The starting design is an antibody Fv that sits against a largely helical, acidic face of its target, a cell division protein from Campylobacteraceae.

Target sequence: MNQNEINDLMYEVSVLLEAVLYFAGVDKKYLRKAAEVYVEMIDEALDDKDLKGVDEVIEVVKFLKADHPEFFKK

Starting design: VH: QVQLVQSGAEVKKPGASVKVSCKAFGYTFTDYYMHWVRQAPGQGLEWVGWINAKKGHTRYAQKFQGRVTMTRDTSISTAYMELSRLRSDDTAVYYCARVPKRGNYDDLSWGQGTMVTVSS VL: DIQMTQSPSSVSASVGDRVTIACQASQYIWFLLNWYQQRPGKAPQLLIYKASKLKSGVPSRFSGSGSGTDFTLTINSLQPEDFATYYCQQYLRFHKTFGGGTKLEIK

The predicted pose of the binder on its target:
């Protein structure tokens, strides 16, 4: 896999995080910002947990919603 | 003023353990992670791990898993790193660093470093 | 682990020059990239965090750019005190990997 293919795949993964946040209830205007805050808070959200796979993502999203409710619809 | 003061230089034989301390001044110790980073002579920086100063939770670099233990004593605002089963390639300066929990590294501060020499 | 590749490994330059140092991540790290300066015999010091944000007190001749996998530190109008080794570091979750360093020698 060359560097261009690696970059394309990694970009795809990054926009999938925004889609996850969208379906988790993040207002469309906050998707990029919410994704940035998500990646910045991973250590804090998970430092007391030994989670793996999708459970890591679910936990960080829960932490994000508690810490930044203004990003979310409703 | 924020200051991190580390314990003095150590000389150890292979197979021994070393415990380096890092005493914090001028800030709320429990509001930050404490990171440990080492640097072998003439080499680059290598992250060893971190401890949540409030809760005591730790994460270690894979190569140190099973040999390193990070602890803290909040009553004296001090973090510790203990490395066991020392080898000659553990010879390095070990730094502590105060790192914010919420992604803003503007508050990052370093200790002065502790030289640990492992020789037979 | 995320590998950080720094280039060049060393550079020699004159006072007043513009110097550019590159750092490439083996995985997408968003903007979670630090730049450090280390003078001989001293602890490292943070220059830039979040790829492009200057730490308080760092001279404006330092700048950072990039995102994703490719990052650059630029020093405009090099000064004598800039003689040091420079490291990048990714801080995307848990393990914080450093680049191999770039030694900047002032002529």
């Amino acid at each position: 896999m060359n560097q261009n293919e690696i970059n394309d795949l990694m970009y795809e993964v990054s926009v999938l995080l925004e889609a996850v946040l969208y379906f988790a209830g993040v207002d469309k205007k906050y998707l990029r910002k919410a994704a940035e805050v998500y990646v910045e808070m991973i250590d804090e959200a998970l430092d007391d947990k030994d989670l793996k796979g999708v459970d890591e993502v679910i936990e960080v999203v829960k932490f994000l919603k508690a810490d930044h409710p203004e990003f979310f619809k409703k | 003023q924020v200051q991190l003061v580390q314990s003095g230089a150590e000389v150890k034989k292979p197979g021994a353990s070393v415990k380096v301390s890092c005493k914090a001044f001028g800030y709320t110790f429990t509001d930050y992670y404490m990171h440990w980073v080492r640097q072998a002579p003439g080499q680059g920086l290598e992250w060893v791990g971190w401890i949540n100063a409030k809760k005591g939770h730790t994460r270690y670099a894979q190569k140190f898993q099973g040999r390193v233990t990070m602890t803290r004593d909040t009553s004296i605002s001090t973090a510790y790193m203990e490395l066991s089963r020392l080898r000659s390639d553990d010879t390095a300066v070990y730094y502590c660093a105060r790192v914010p929990k919420r992604g803003n590294y503007d508050d990052l501060s370093w200790g002065q470093g502790t030289m640990v020499t492992v020789s037979s | 682990d995320i590998q950080m590749t720094q280039s060049p490994s060393s550079v020699s330059a004159s006072v007043g020059d513009r110097v550019t140092i590159a750092c490439q991540a083996s995985q997408y790290i968003w903007f979670l990239l630090n730049w450090y300066q280390q003078r001989p015999g001293k602890a490292p010091q943070l220059l830039i965090y979040k790829a492009s944000k200057l730490k308080s007190g760092v001279p404006s001749r330092f700048s950072g750019s990039g995102s994703g996998t490719d990052f650059t530190l630029t020093i405009n109008s090099l000064q004598p005190e800039d003689f040091a080794t420079y490291y990048c570091q990714q801080y995307l979750r848990f393990h914080k990997t450093f680049g191999g360093g770039t030694k900047l020698e002032i002529k």

Numbering runs sequentially along each chain, and residues not marked heavy or light belong to the target. Heavy Y33, W50, N52 and H57 gather around target D47, while light Y28, W30 and F31 lie across helices bearing target M10, L17 and V39. Every structure and effect on binding here is computed, not measured.

## Round 1

Problem: Could R to V at heavy position 102, with F to V at light position 31, cost the binder some grip?

Solution: Yes, the predicted grip loosens. Heavy V102 rests against E40 and M41, giving up salt bridges to E44 and D67. Light V31 loses the ring's packing against E36, V39 and E40. Either mutation could be responsible, and the starting design remains the current lead.

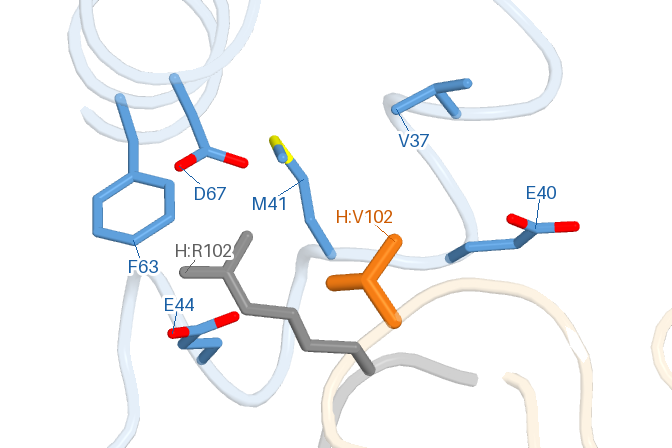
R to V at heavy position 102 near target E40, M41, E44 and D67, with the old side chain gray, the new orange and target residues blue. In every panel, a dashed line is a polar contact in that particular model; the description keeps to bonds found in a majority of the models.

## Round 2

Problem: How is binding affected by R to K at heavy position 102 and L to D at light position 32?

Solution: Very negatively, by prediction. The variant cannot be placed reliably, so its contacts are unknown. Light L32 lies against V39, and a carboxylate plausibly suits that nonpolar spot poorly, though its effect is not isolated.

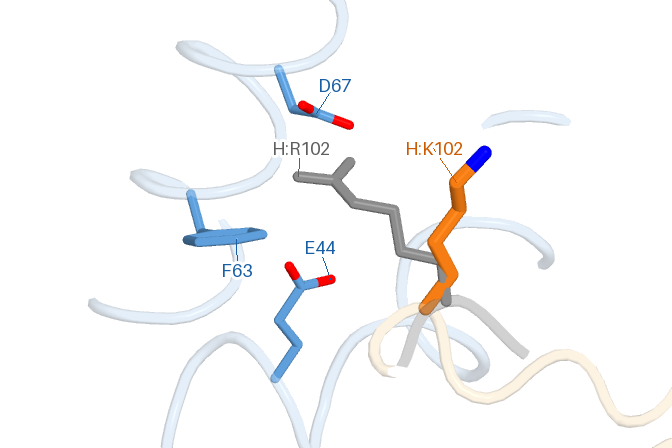
R to K at heavy position 102, overlaid on the earlier pose, near target E44, F63 and D67.

## Round 3

Problem: With F to A at light position 31 and R to F at light position 93, does the variant bind less or more avidly?

Solution: Less avidly, as modelled. Light A31 keeps no lasting hold on the target, and light F93 trades a salt bridge with E56 for packing against I42. Lost ring surface, lost charge or both may matter.

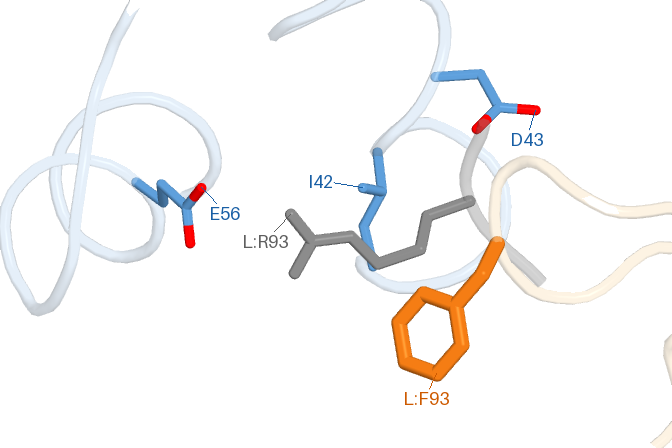
R to F at light position 93, beside target I42, D43 and E56.

## Round 4

Problem: Could H to G at heavy position 57 and R to S at heavy position 102 weaken the hold?

Solution: No, the predicted hold stays about the same. Heavy G57 only grazes D47, losing a hydrogen bond, and heavy S102 forfeits the bridges to E44 and D67. New contacts from heavy Y33, N52 and K55 may compensate. The current lead is unchanged.

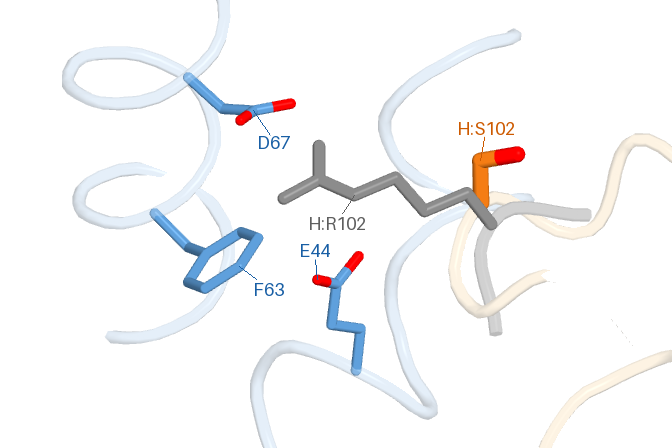
R to S at heavy position 102, with target E44, F63 and D67.

## Round 5

Problem: What happens to binding with H to N at heavy position 57 and R to K at light position 93?

Solution: It is predicted to improve. Heavy N57 keeps the hydrogen bond to D47 and also engages that residue's backbone. Light K93 preserves the E56 salt bridge while adding packing against I42. Nearby, heavy K55 pairs with D47 and heavy R59 with D50, suggesting a better fit to this acidic stretch. Neither mutation can be credited alone, and both enter the current lead.

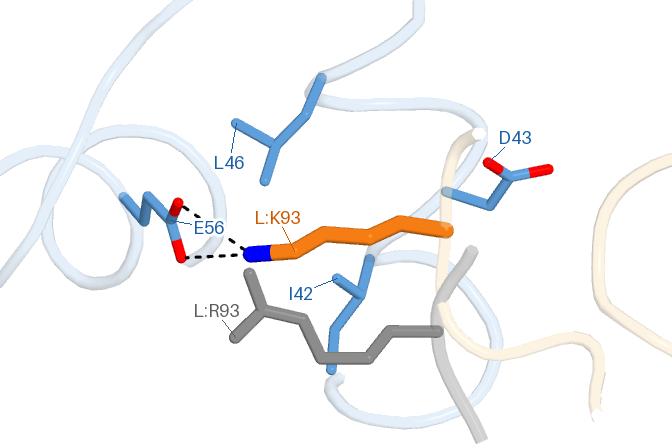
R to K at light position 93, among target I42, D43, L46 and E56.

## Round 6

Problem: Does W to F at light position 30 make binding less or more avid?

Solution: Less avid, by prediction. Tryptophan spans V13, L17 and V39, whereas phenylalanine misses L17. The smaller ring probably covers this hydrophobic patch less fully, and the current lead keeps tryptophan.

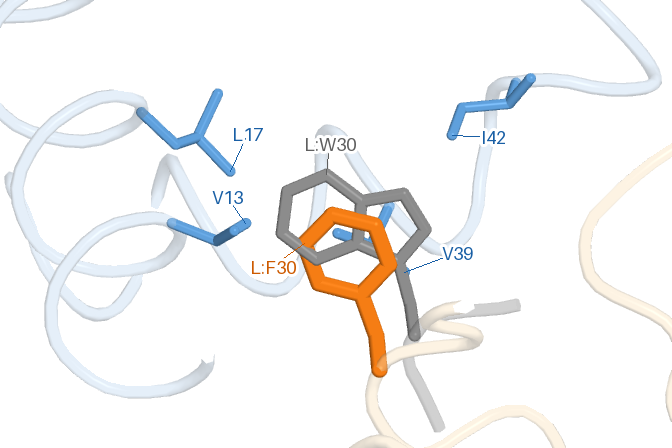
W to F at light position 30, with target V13, L17 and V39.

## Round 7

Problem: Could W to K at heavy position 50 cost the binder some grip?

Solution: No, the modelled grip tightens. Where tryptophan simply leans on D47, lysine forms salt bridges with D43 and D47. A positive charge appears to suit these neighbouring carboxylates better than a ring does. The mutation joins the current lead.

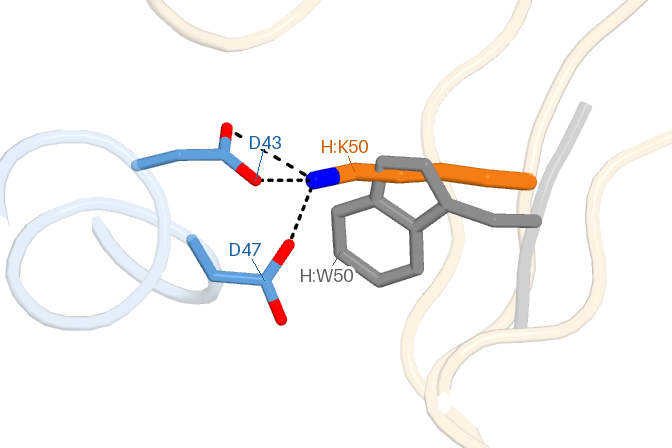
W to K at heavy position 50, beside target D43 and D47.

## Round 8

Problem: How is binding affected by W to F at light position 30 together with K to Y at light position 93?

Solution: Predicted binding falls sharply. Light F30 retains V39 but loses V13 and L17. Light Y93 touches I42 but cannot form the E56 salt bridge, and the backbone of light F94 loses its hydrogen bond to D43. Losses in packing and charge pairing likely add up.

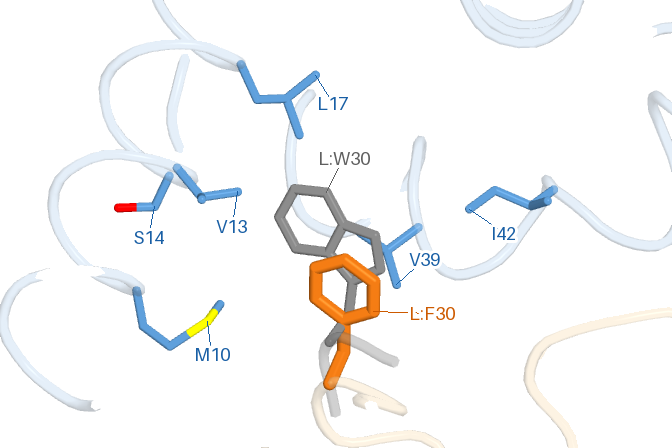
W to F at light position 30, near target M10, V13, L17 and V39.

## Round 9

Problem: Does the variant with N to H at heavy position 52 bind less or more avidly than the current lead?

Solution: Less avidly, as computed. Both side chains merely brush D47, and heavy R102 even gains contacts with E44 and F63. The contacts do not explain the decline.

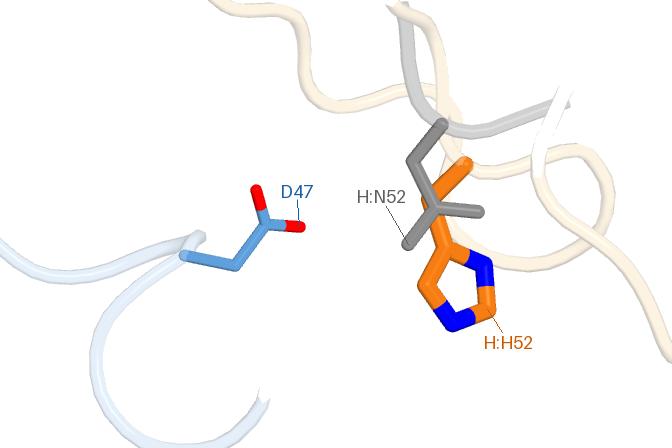
N to H at heavy position 52, beside target D47.

## Round 10

Problem: Could R to I at heavy position 59 and R to N at heavy position 102 loosen the grip?

Solution: Yes, the predicted grip loosens greatly. Heavy R59 donates hydrogen bonds to the backbone of L46, D47 and K49 and pairs with D50, none of which isoleucine's side chain can do. Heavy N102 also drops the bridges to E44 and D67. Removing both charges probably suits this acidic surface poorly.

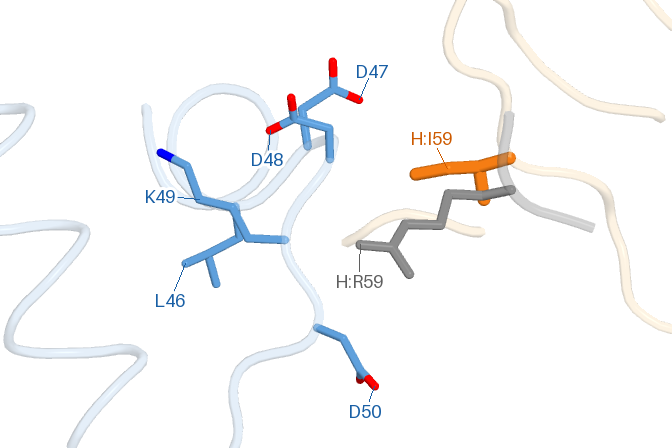
R to I at heavy position 59, along target L46 to D50.

## Round 11

Problem: How does binding respond to R to D at heavy position 59 alone?

Solution: Negatively, in the prediction. Aspartate finds no stable partner, so the backbone hydrogen bonds and the D50 bridge disappear. Its charge may also repel the nearby target acids. Arginine stays.

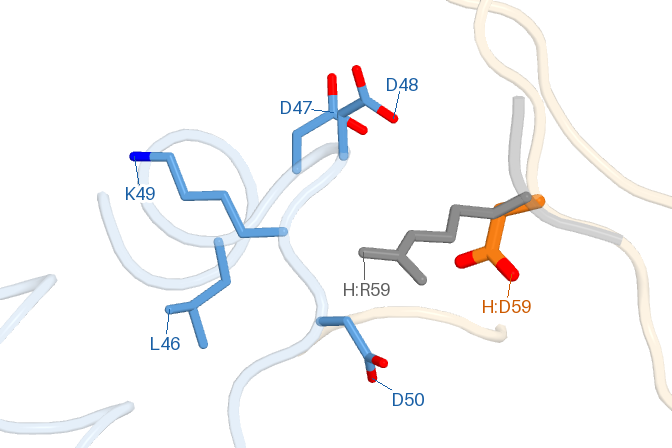
R to D at heavy position 59, along target L46 to D50.

## Round 12

Problem: Is binding less or more avid with N to Q at heavy position 52 and G to A at heavy position 103?

Solution: Less avid, as modelled. Before and after, heavy position 52 only skims D47, as heavy position 103 does E40. Farther away, light Y28, W30 and L92 lose packing against V13, L17 and I42 respectively. The added bulk may shift the binder, but the cause is uncertain.

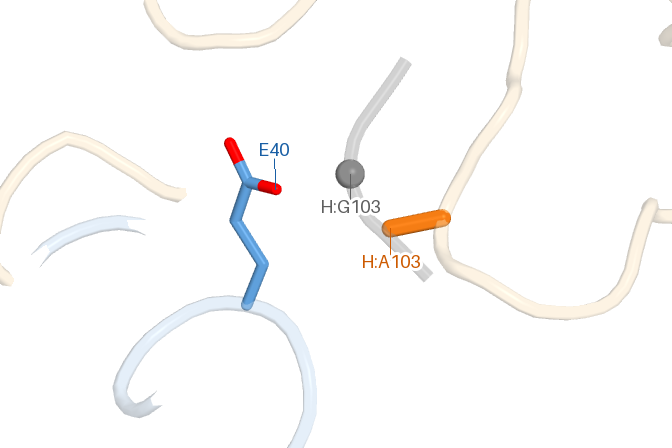
G to A at heavy position 103, near target E40.

## Round 13

Problem: Could Y to I at light position 28 and F to Y at light position 94 cost some grip?

Solution: No, the computed grip tightens. Light I28 keeps M10 and exchanges V13 for L9. Light Y94 retains the D43 and L46 contacts and adds hydrogen bonds to E56 and the L51 backbone, presumably through its hydroxyl. Either mutation could supply the gain, and both pass into the current lead.

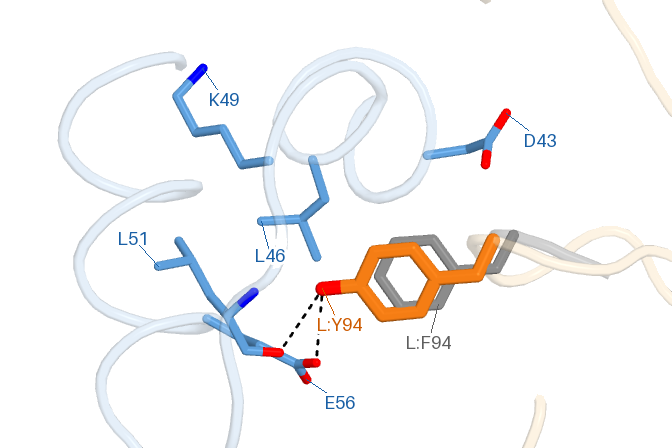
F to Y at light position 94, among target D43, L46, L51 and E56.

## Round 14

Problem: How is binding affected by F to Y at light position 31 and K to S at light position 93?

Solution: Very negatively, by prediction. Light Y31 gains hydrogen bonds to E40 and the E36 backbone but stops packing against E36 and V39. Light S93 loses I42 and the E56 salt bridge. The new bonds apparently cannot offset these losses, and neither mutation is kept.

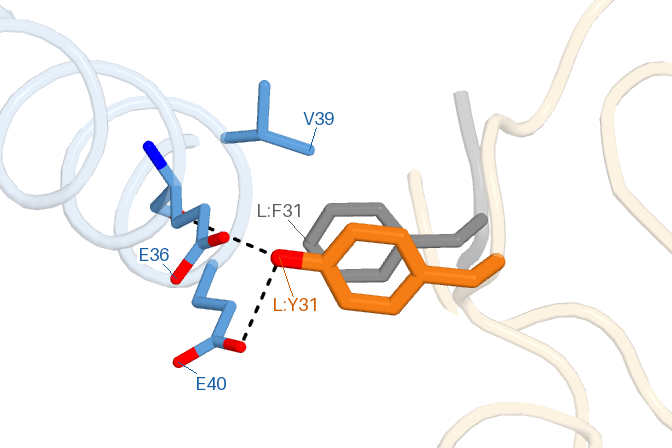
F to Y at light position 31, with target E36, V39 and E40.

## Round 15

Problem: With Y to G at heavy position 33, does the variant bind less or more avidly than the current lead?

Solution: About equally avidly, as predicted. Packing against D47 vanishes with the ring, while heavy R102 settles against M41 and E44, perhaps making up the difference. The current lead stands.

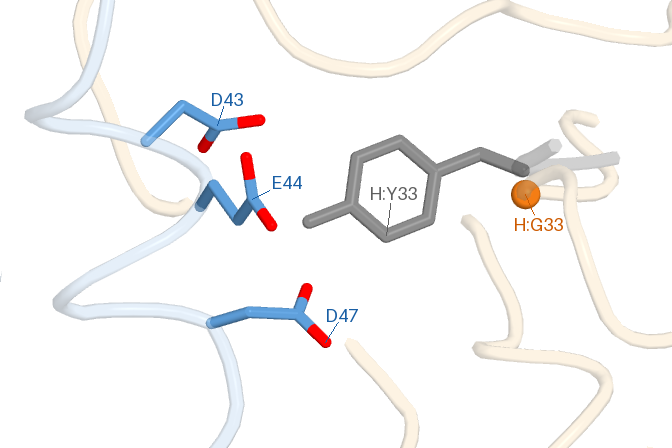
Y to G at heavy position 33, near target D43, E44 and D47.

## What the target wants

The best design comes from round 13, with a confidently modelled interface and far better predicted binding than the start. It carries heavy K50 and N57, and light I28, K93 and Y94.

Final design: VH: QVQLVQSGAEVKKPGASVKVSCKAFGYTFTDYYMHWVRQAPGQGLEWVGKINAKKGNTRYAQKFQGRVTMTRDTSISTAYMELSRLRSDDTAVYYCARVPKRGNYDDLSWGQGTMVTVSS VL: DIQMTQSPSSVSASVGDRVTIACQASQIIWFLLNWYQQRPGKAPQLLIYKASKLKSGVPSRFSGSGSGTDFTLTINSLQPEDFATYYCQQYLKYHKTFGGGTKLEIK

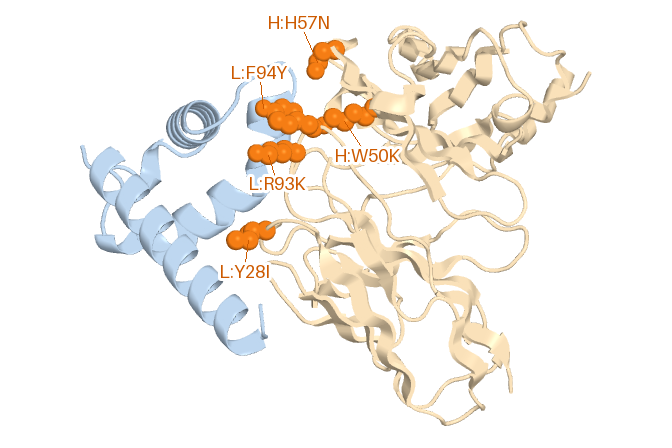
The final complex, with the target pale blue, the binder pale orange and the mutated side chains as orange spheres.

The predictions favor positive charges facing the target's acids: lysine at heavy position 50 for D43 and D47, and at light position 93 for E56. They also favor hydrogen bonds to the backbone between L46 and L51, supplied by heavy N57, heavy R59 and light Y94. Against the helices they favor broad nonpolar rings, with light W30 covering V13, L17 and V39 and, judging only from paired mutations, light F31 beside it.

Heavy Y33 appears dispensable, and heavy R102 can be replaced in at least one pairing. The predictions disfavor shrinking light W30, removing the positive charge at heavy position 59 or light position 93, enlarging heavy N52 and, more tentatively, placing an acid at light position 32.